# Swapping side chains on a nanobody against precorrin-2 dehydrogenase

The target is precorrin-2 dehydrogenase from Staphylococcus, possibly just one domain of it, and the binder is a 114-residue nanobody. All structures here come from modelling, and all binding effects are predictions scored from those models, not measurements.

Target sequence: MIPLMFDISDKQVVVIGGGKVAERRVQTLAQYTKHILVISPTLTDVLQKLFENSVIKWCKREFQVADVQTASLIIVATNDSATNKQVLEAKPHHALVNYAEDVTAGDIAFPSILQRGKLTLSVSTQGASPRTHFSNTTRIS

Starting nanobody: QVQLVESGGGLVQVGGSLRLSCVVSGSIFALFTVGWYRQAPGKRREMVADINVVDETKYAGSVKGRFTISRDNAKKTSYLQMNNVKPEDTGVYYCRLNNRGSYWGQGTQVTVSS

Residues are numbered sequentially along each chain, without an antibody numbering scheme.

The starting design sits mainly against helices. In CDR1, the binder's A30 rests on target N53, while L31 lies against target A30, Q31 and L50. In CDR2, V53 meets target V46 and K49, V54 meets target D45 and V46, and D55 forms a salt bridge with target K49. Framework residue N73 hydrogen-bonds to target N53. In CDR3, R100 lies against the target's similarly charged R24, and Y103 touches Q115 on a target strand.

Each candidate makes one or two swaps in the binder and is compared with the best design so far.

## D55Q and Y103A

D55 pairs with target K49, and Y103 leans on target Q115. What happens when the first loses its charge and the second its ring?

Result: The candidate is predicted to bind more weakly, so the starting design stays. The model cannot place it confidently. Losing either the salt bridge or the aromatic contact could be responsible.

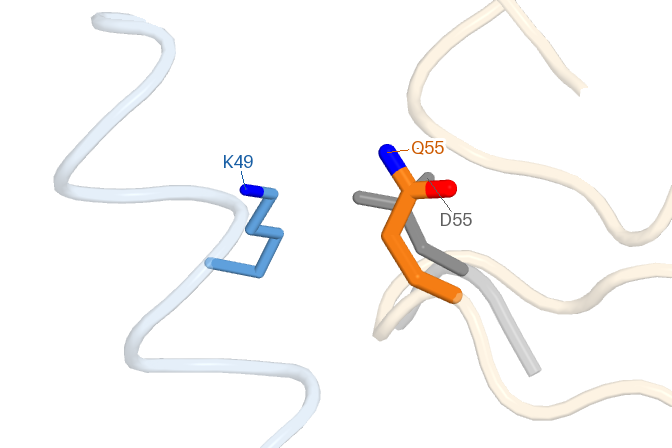
D55Q beside target K49, with the old side chain in gray, the new one in orange and target residues in blue. Dashes in these pictures mark polar contacts in a single prediction; the description keeps to bonds found in a majority of the models.

## L31E and V53N

L31 touches target A30, Q31 and L50, and V53 touches target V46 and K49. How do polar side chains fare here?

Result: Predicted binding is reduced, and the pair is dropped. No reliable pose emerges. Both swaps put polar groups against partly hydrophobic surface, which may cost more in lost hydration than it returns.

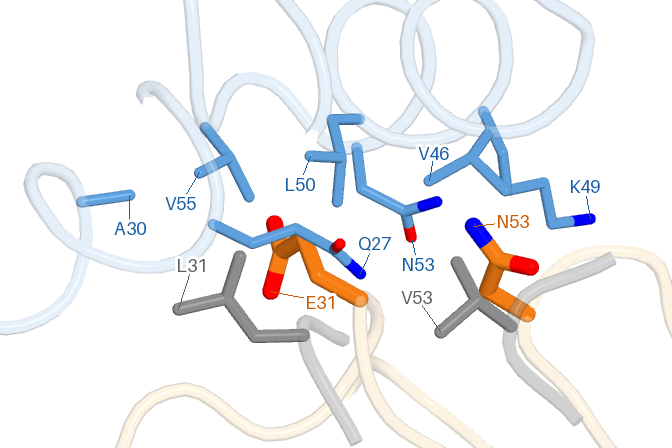
L31E and V53N laid onto the earlier pose, near target A30, V46, K49 and L50.

## V54I and N99L

V54 sits on target D45 and V46, while N99 in CDR3 only grazes target Q27 and Q31. What does more hydrocarbon do at these positions?

Result: This candidate is predicted to bind more tightly and becomes the best design so far. I54 keeps the same partners, and L99 settles against both glutamines. Glutamine has a nonpolar stem that leucine can cover, which may help, though this comparison cannot separate the swaps.

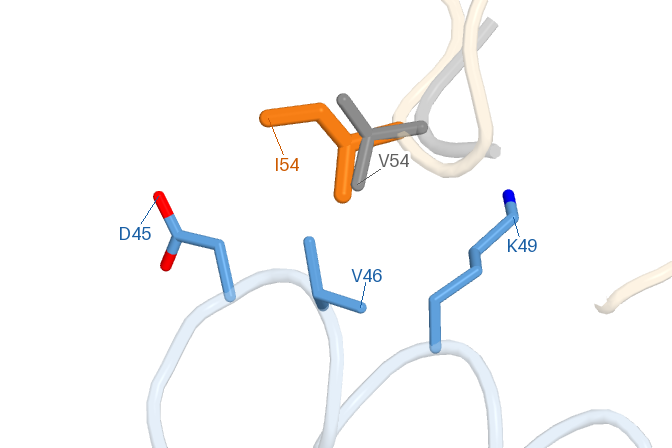
V54I with target D45, V46 and K49.

## I28N and I54V

I28 in CDR1 contacts V55 in a target loop, and I54 contacts target D45 and V46. What follows from a small amide at 28 and a return to valine at 54?

Result: The predicted effect is strongly negative, and neither swap is kept. The pose is uncertain. Valine at 54 was compatible with the starting pose, which casts some suspicion on asparagine, but its effect is not isolated.

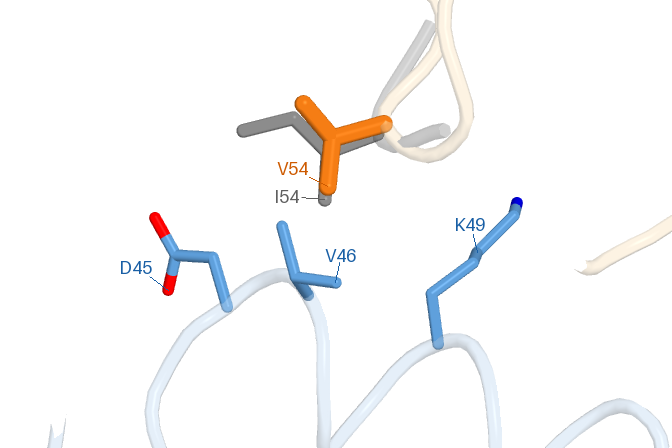
I54V next to target D45, V46 and K49.

## A30P and R100K

The binder's A30 touches target N53, and R100 now just brushes target R24, T28 and F134. How does the design respond to proline in CDR1 and a different positive side chain in CDR3?

Result: The swaps are predicted to impair binding greatly and are discarded. With no trustworthy pose, the cause is open. Proline may distort CDR1, while lysine retains a positive charge near target R24.

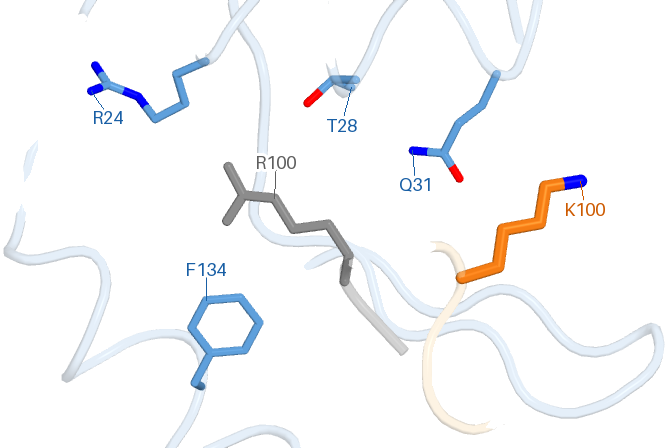
R100K laid onto the earlier pose, with target R24, T28, Q31 and F134.

## L31F and V53T

L31 lies against target A30, Q31 and L50, and V53 against target K49. What do an aromatic ring and a hydroxyl bring?

Result: The candidate is inferior by the score and is set aside. Its placement is unresolved. Phenylalanine may be too bulky for leucine's space, or threonine too polar for the hydrocarbon stem of K49.

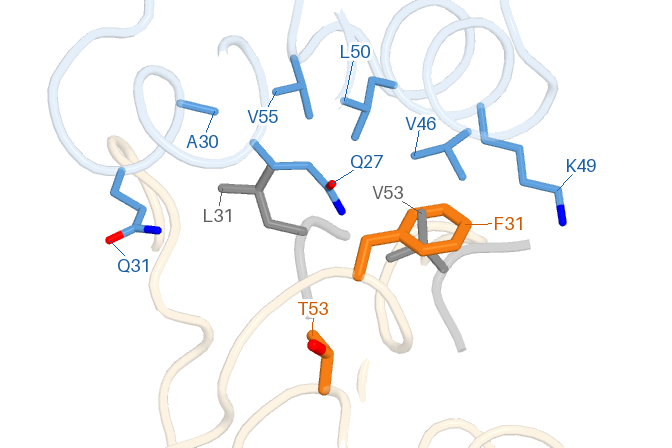
L31F and V53T among target A30, Q31, V46, K49 and L50.

## R100D

R100 makes only glancing contact with target R24, T28 and F134. What does reversing its charge do?

Result: Predicted binding is improved, and D100 is carried forward. The aspartate hydrogen-bonds to target Q31. The gain belongs to this swap alone, and probably reflects the new bond, relief of repulsion from target R24, or both.

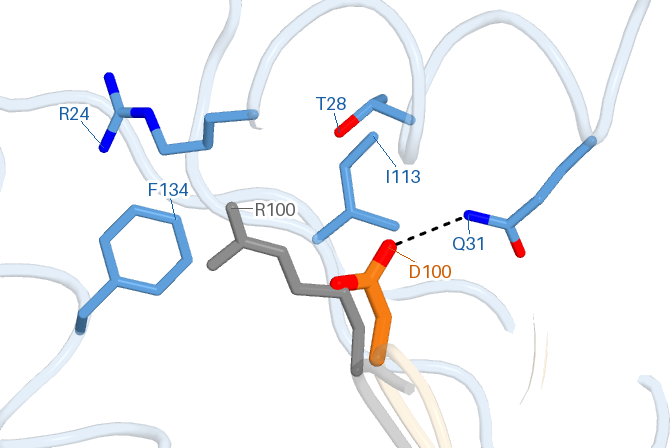
R100D with target R24, T28, Q31 and F134.

## L31P

In the updated design, L31 touches target V55 as well as A30, Q31 and L50. How does proline compare?

Result: It is predicted to bind far more weakly, so leucine stays. The model finds no convincing pose. Proline is nonpolar, but it has less reach and restricts the backbone, so it probably cannot reproduce leucine's fit.

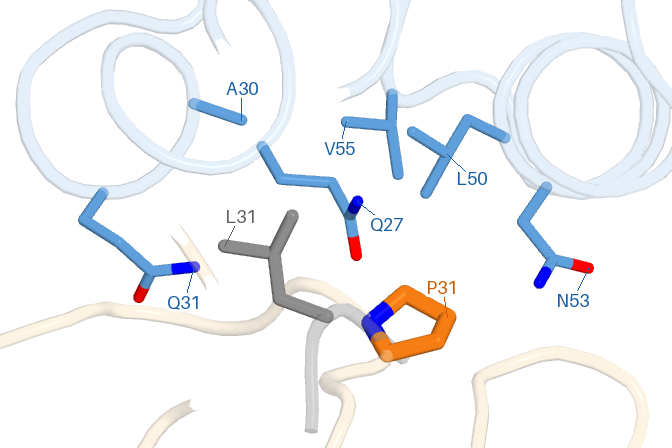
L31P facing target A30, Q31, L50 and V55.

## L31G

Glycine removes the side chain that meets target A30, Q31, L50 and V55, and makes the loop more flexible. What is the effect?

Result: Predicted binding is sharply reduced, and the swap is rejected. Again there is no dependable pose. Since glycine and proline affect flexibility in opposite ways, the loss of leucine's packing is the simplest shared explanation.

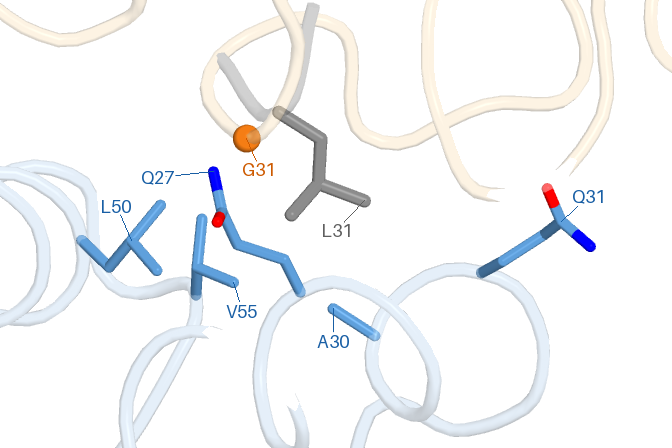
L31G opposite target A30, Q31, L50 and V55.

## L31M and I54L

L31 covers target A30, Q31, L50 and V55, while I54 covers target D45 and V46. What happens with similarly sized hydrophobic residues of different shape?

Result: The candidate is far inferior by the score and is not kept. L54 retains its partners, but M31 touches only target A30 and Q31, losing L50 and V55. That suggests shape matters at 31 beyond hydrophobicity, although L54 may share the blame.

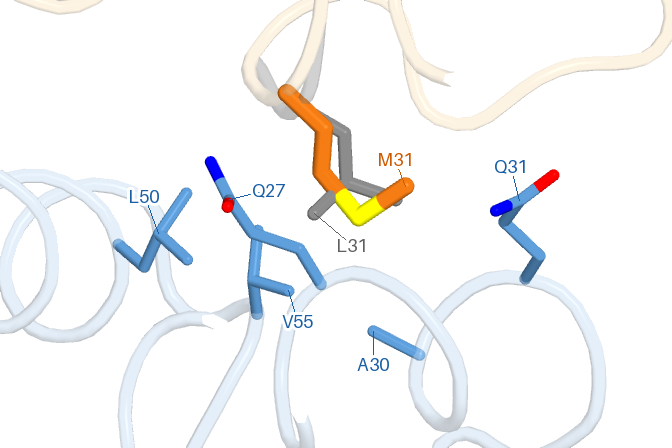
L31M with target A30, Q31, L50 and V55.

## I28R and L31P

I28 rests on target V55, which L31 also touches along with target A30, Q31 and L50. How does arginine at 28 combine with proline at 31?

Result: The pair is predicted to impair binding severely and is dropped. It yields no credible pose. L31P does much the same alone, so little can be learned about arginine.

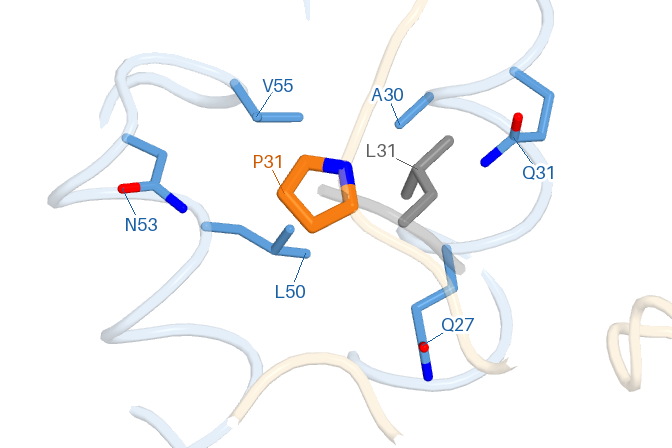
L31P near target A30, Q31, L50 and V55.

## L99N

L99 lies along target Q27 and Q31. What does restoring the original asparagine do?

Result: The predicted effect is negative, so L99 remains. N99 touches target Q27 and hydrogen-bonds to its backbone, but leaves Q31. Elsewhere, D100 trades its hydrogen bond with target Q31 for one with T28, and N73 loses its packing against target N53.

Leucine's broader coverage seems to hold the interface in a better arrangement. An added hydrogen bond does not guarantee a better design.

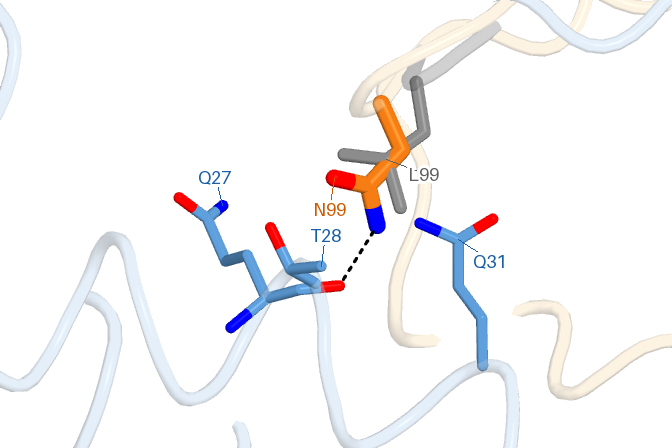
L99N beside target Q27, T28 and Q31.

## V53L and D100A

V53 contacts target K49, and D100 hydrogen-bonds to target Q31. How does the design take a longer side chain at 53 and a bare methyl at 100?

Result: It is predicted to bind much more weakly, and both swaps are discarded. The pose is indeterminate. Alanine cannot make aspartate's hydrogen bond, and leucine may crowd the target helix, so either could contribute.

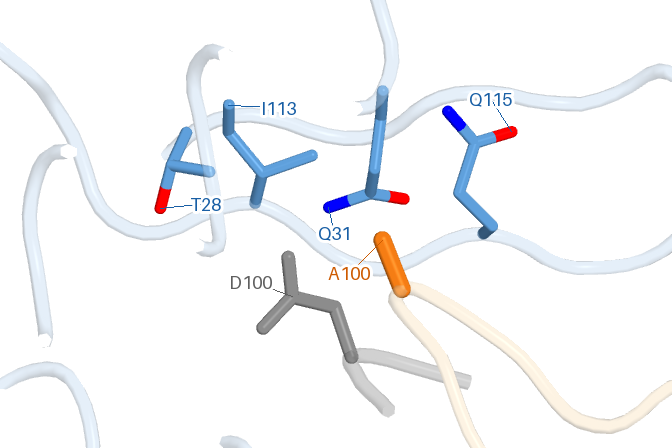
D100A laid onto the earlier pose, with target T28, Q31, I113 and Q115.

## I28Q and F32Y

I28 sits against target V55, while F32, also in CDR1, has no consistent target contact. What comes of giving each a polar tip?

Result: Predicted binding is greatly improved, making this the best design so far. Q28 keeps the contact with target V55 and adds a hydrogen bond to the backbone of target A30. Y32 lightly touches target Q31.

Glutamine may be long enough to pack and bond at once, where the shorter asparagine tried earlier might fall short. Still, neither swap is tested alone, and tyrosine could matter more than its faint contact suggests.

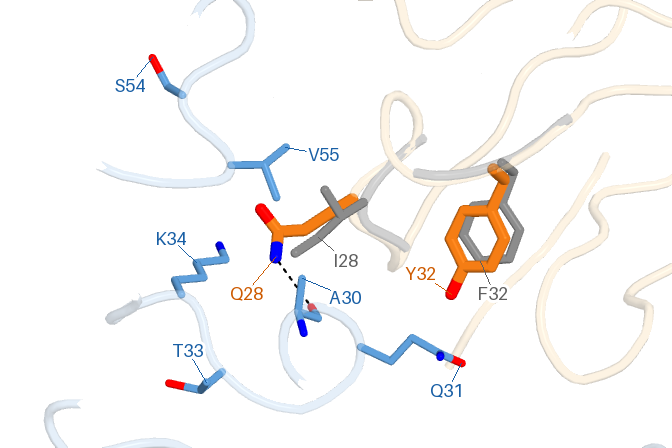
I28Q and F32Y with target A30, Q31 and V55.

## L99I and G101P

L99 contacts target Q27 and Q31, and G101 in CDR3 skims target L114 and Q115. What do a shifted branch point and a stiffer backbone do?

Result: The predicted effect is heavily negative, so neither is adopted. No pose can be trusted. Proline may forbid a loop shape that glycine allows, or isoleucine may fit the glutamines poorly.

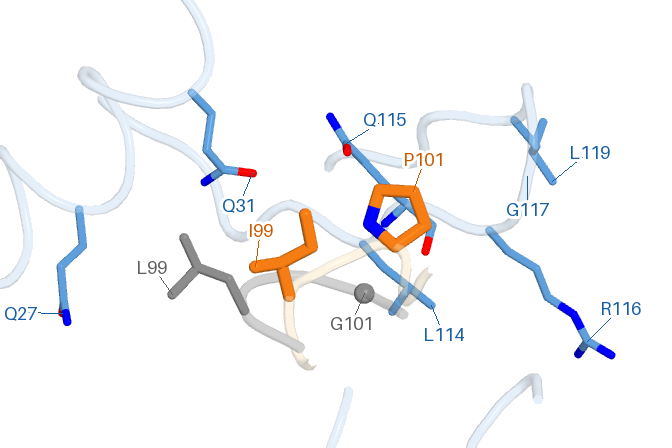
G101P and L99I laid onto the earlier pose, near target Q27, Q31, L114 and Q115.

## L31N

L31 now touches target A30, Q31 and L50. How does asparagine, similar in outline but polar, compare?

Result: The swap is predicted to impair binding drastically, and leucine stays. The model gives no firm placement. An amide is probably a poor partner for the nonpolar A30 and L50, in keeping with a site that needs both leucine's shape and its hydrophobicity.

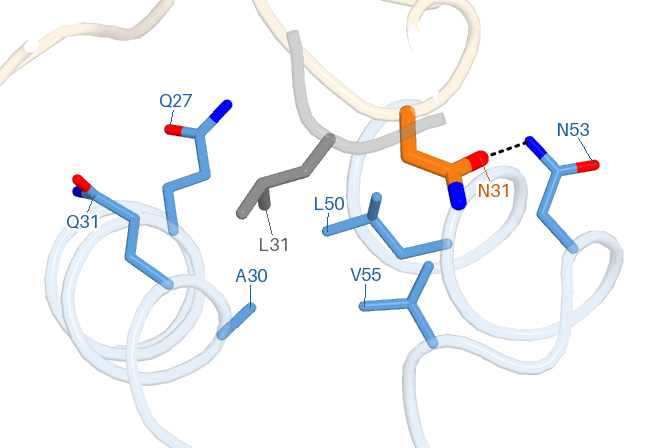
L31N against target A30, Q31, L50 and V55.

## The final design

The best design overall carries I28Q, F32Y, V54I, N99L and R100D. It is predicted to bind far more tightly than the starting nanobody, and its interface is modelled with confidence.

Final sequence: QVQLVESGGGLVQVGGSLRLSCVVSGSQFALYTVGWYRQAPGKRREMVADINVIDETKYAGSVKGRFTISRDNAKKTSYLQMNNVKPEDTGVYYCRLNLDGSYWGQGTQVTVSS

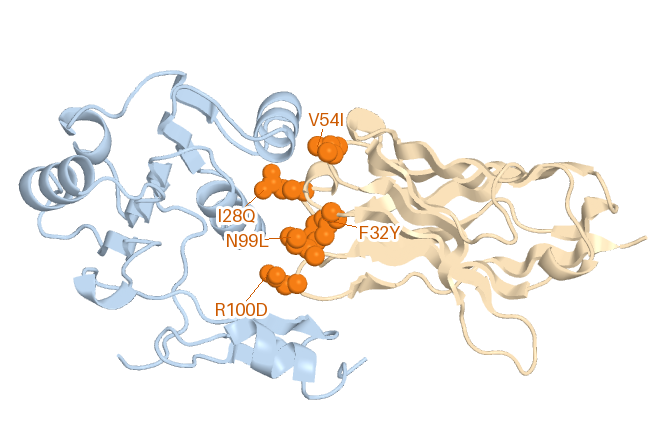
The final complex, with the target in pale blue, the binder in pale orange and side chains that differ from the start as orange spheres.

## What this target wants

The predictions favor leucine at binder position 31, against target A30, Q31 and L50. Proline, glycine and asparagine are each strongly disfavored there, and no pair that replaces this leucine helps. Also in CDR1, they favor Q28 together with Y32, with the glutamine reaching target V55 and the backbone of target A30.

In CDR3, single swaps support leucine over asparagine at 99, along target Q27 and Q31. They also support aspartate over arginine at 100, bonding to target Q31 and removing a positive charge near target R24.

The favored design keeps compact hydrophobic V53 and I54 against the target helix bearing D45, V46 and K49, with acidic D55 paired to that lysine. The binder's A30 and N73 hold target N53. Evidence here is weaker, since these positions change only in pairs, and N73 not at all.

Overall, the predictions favor well-fitted nonpolar packing supported by hydrogen bonds. They argue against giving up that packing for polarity, and against proline in these loops, though at 30 and 101 it is tested only alongside another swap.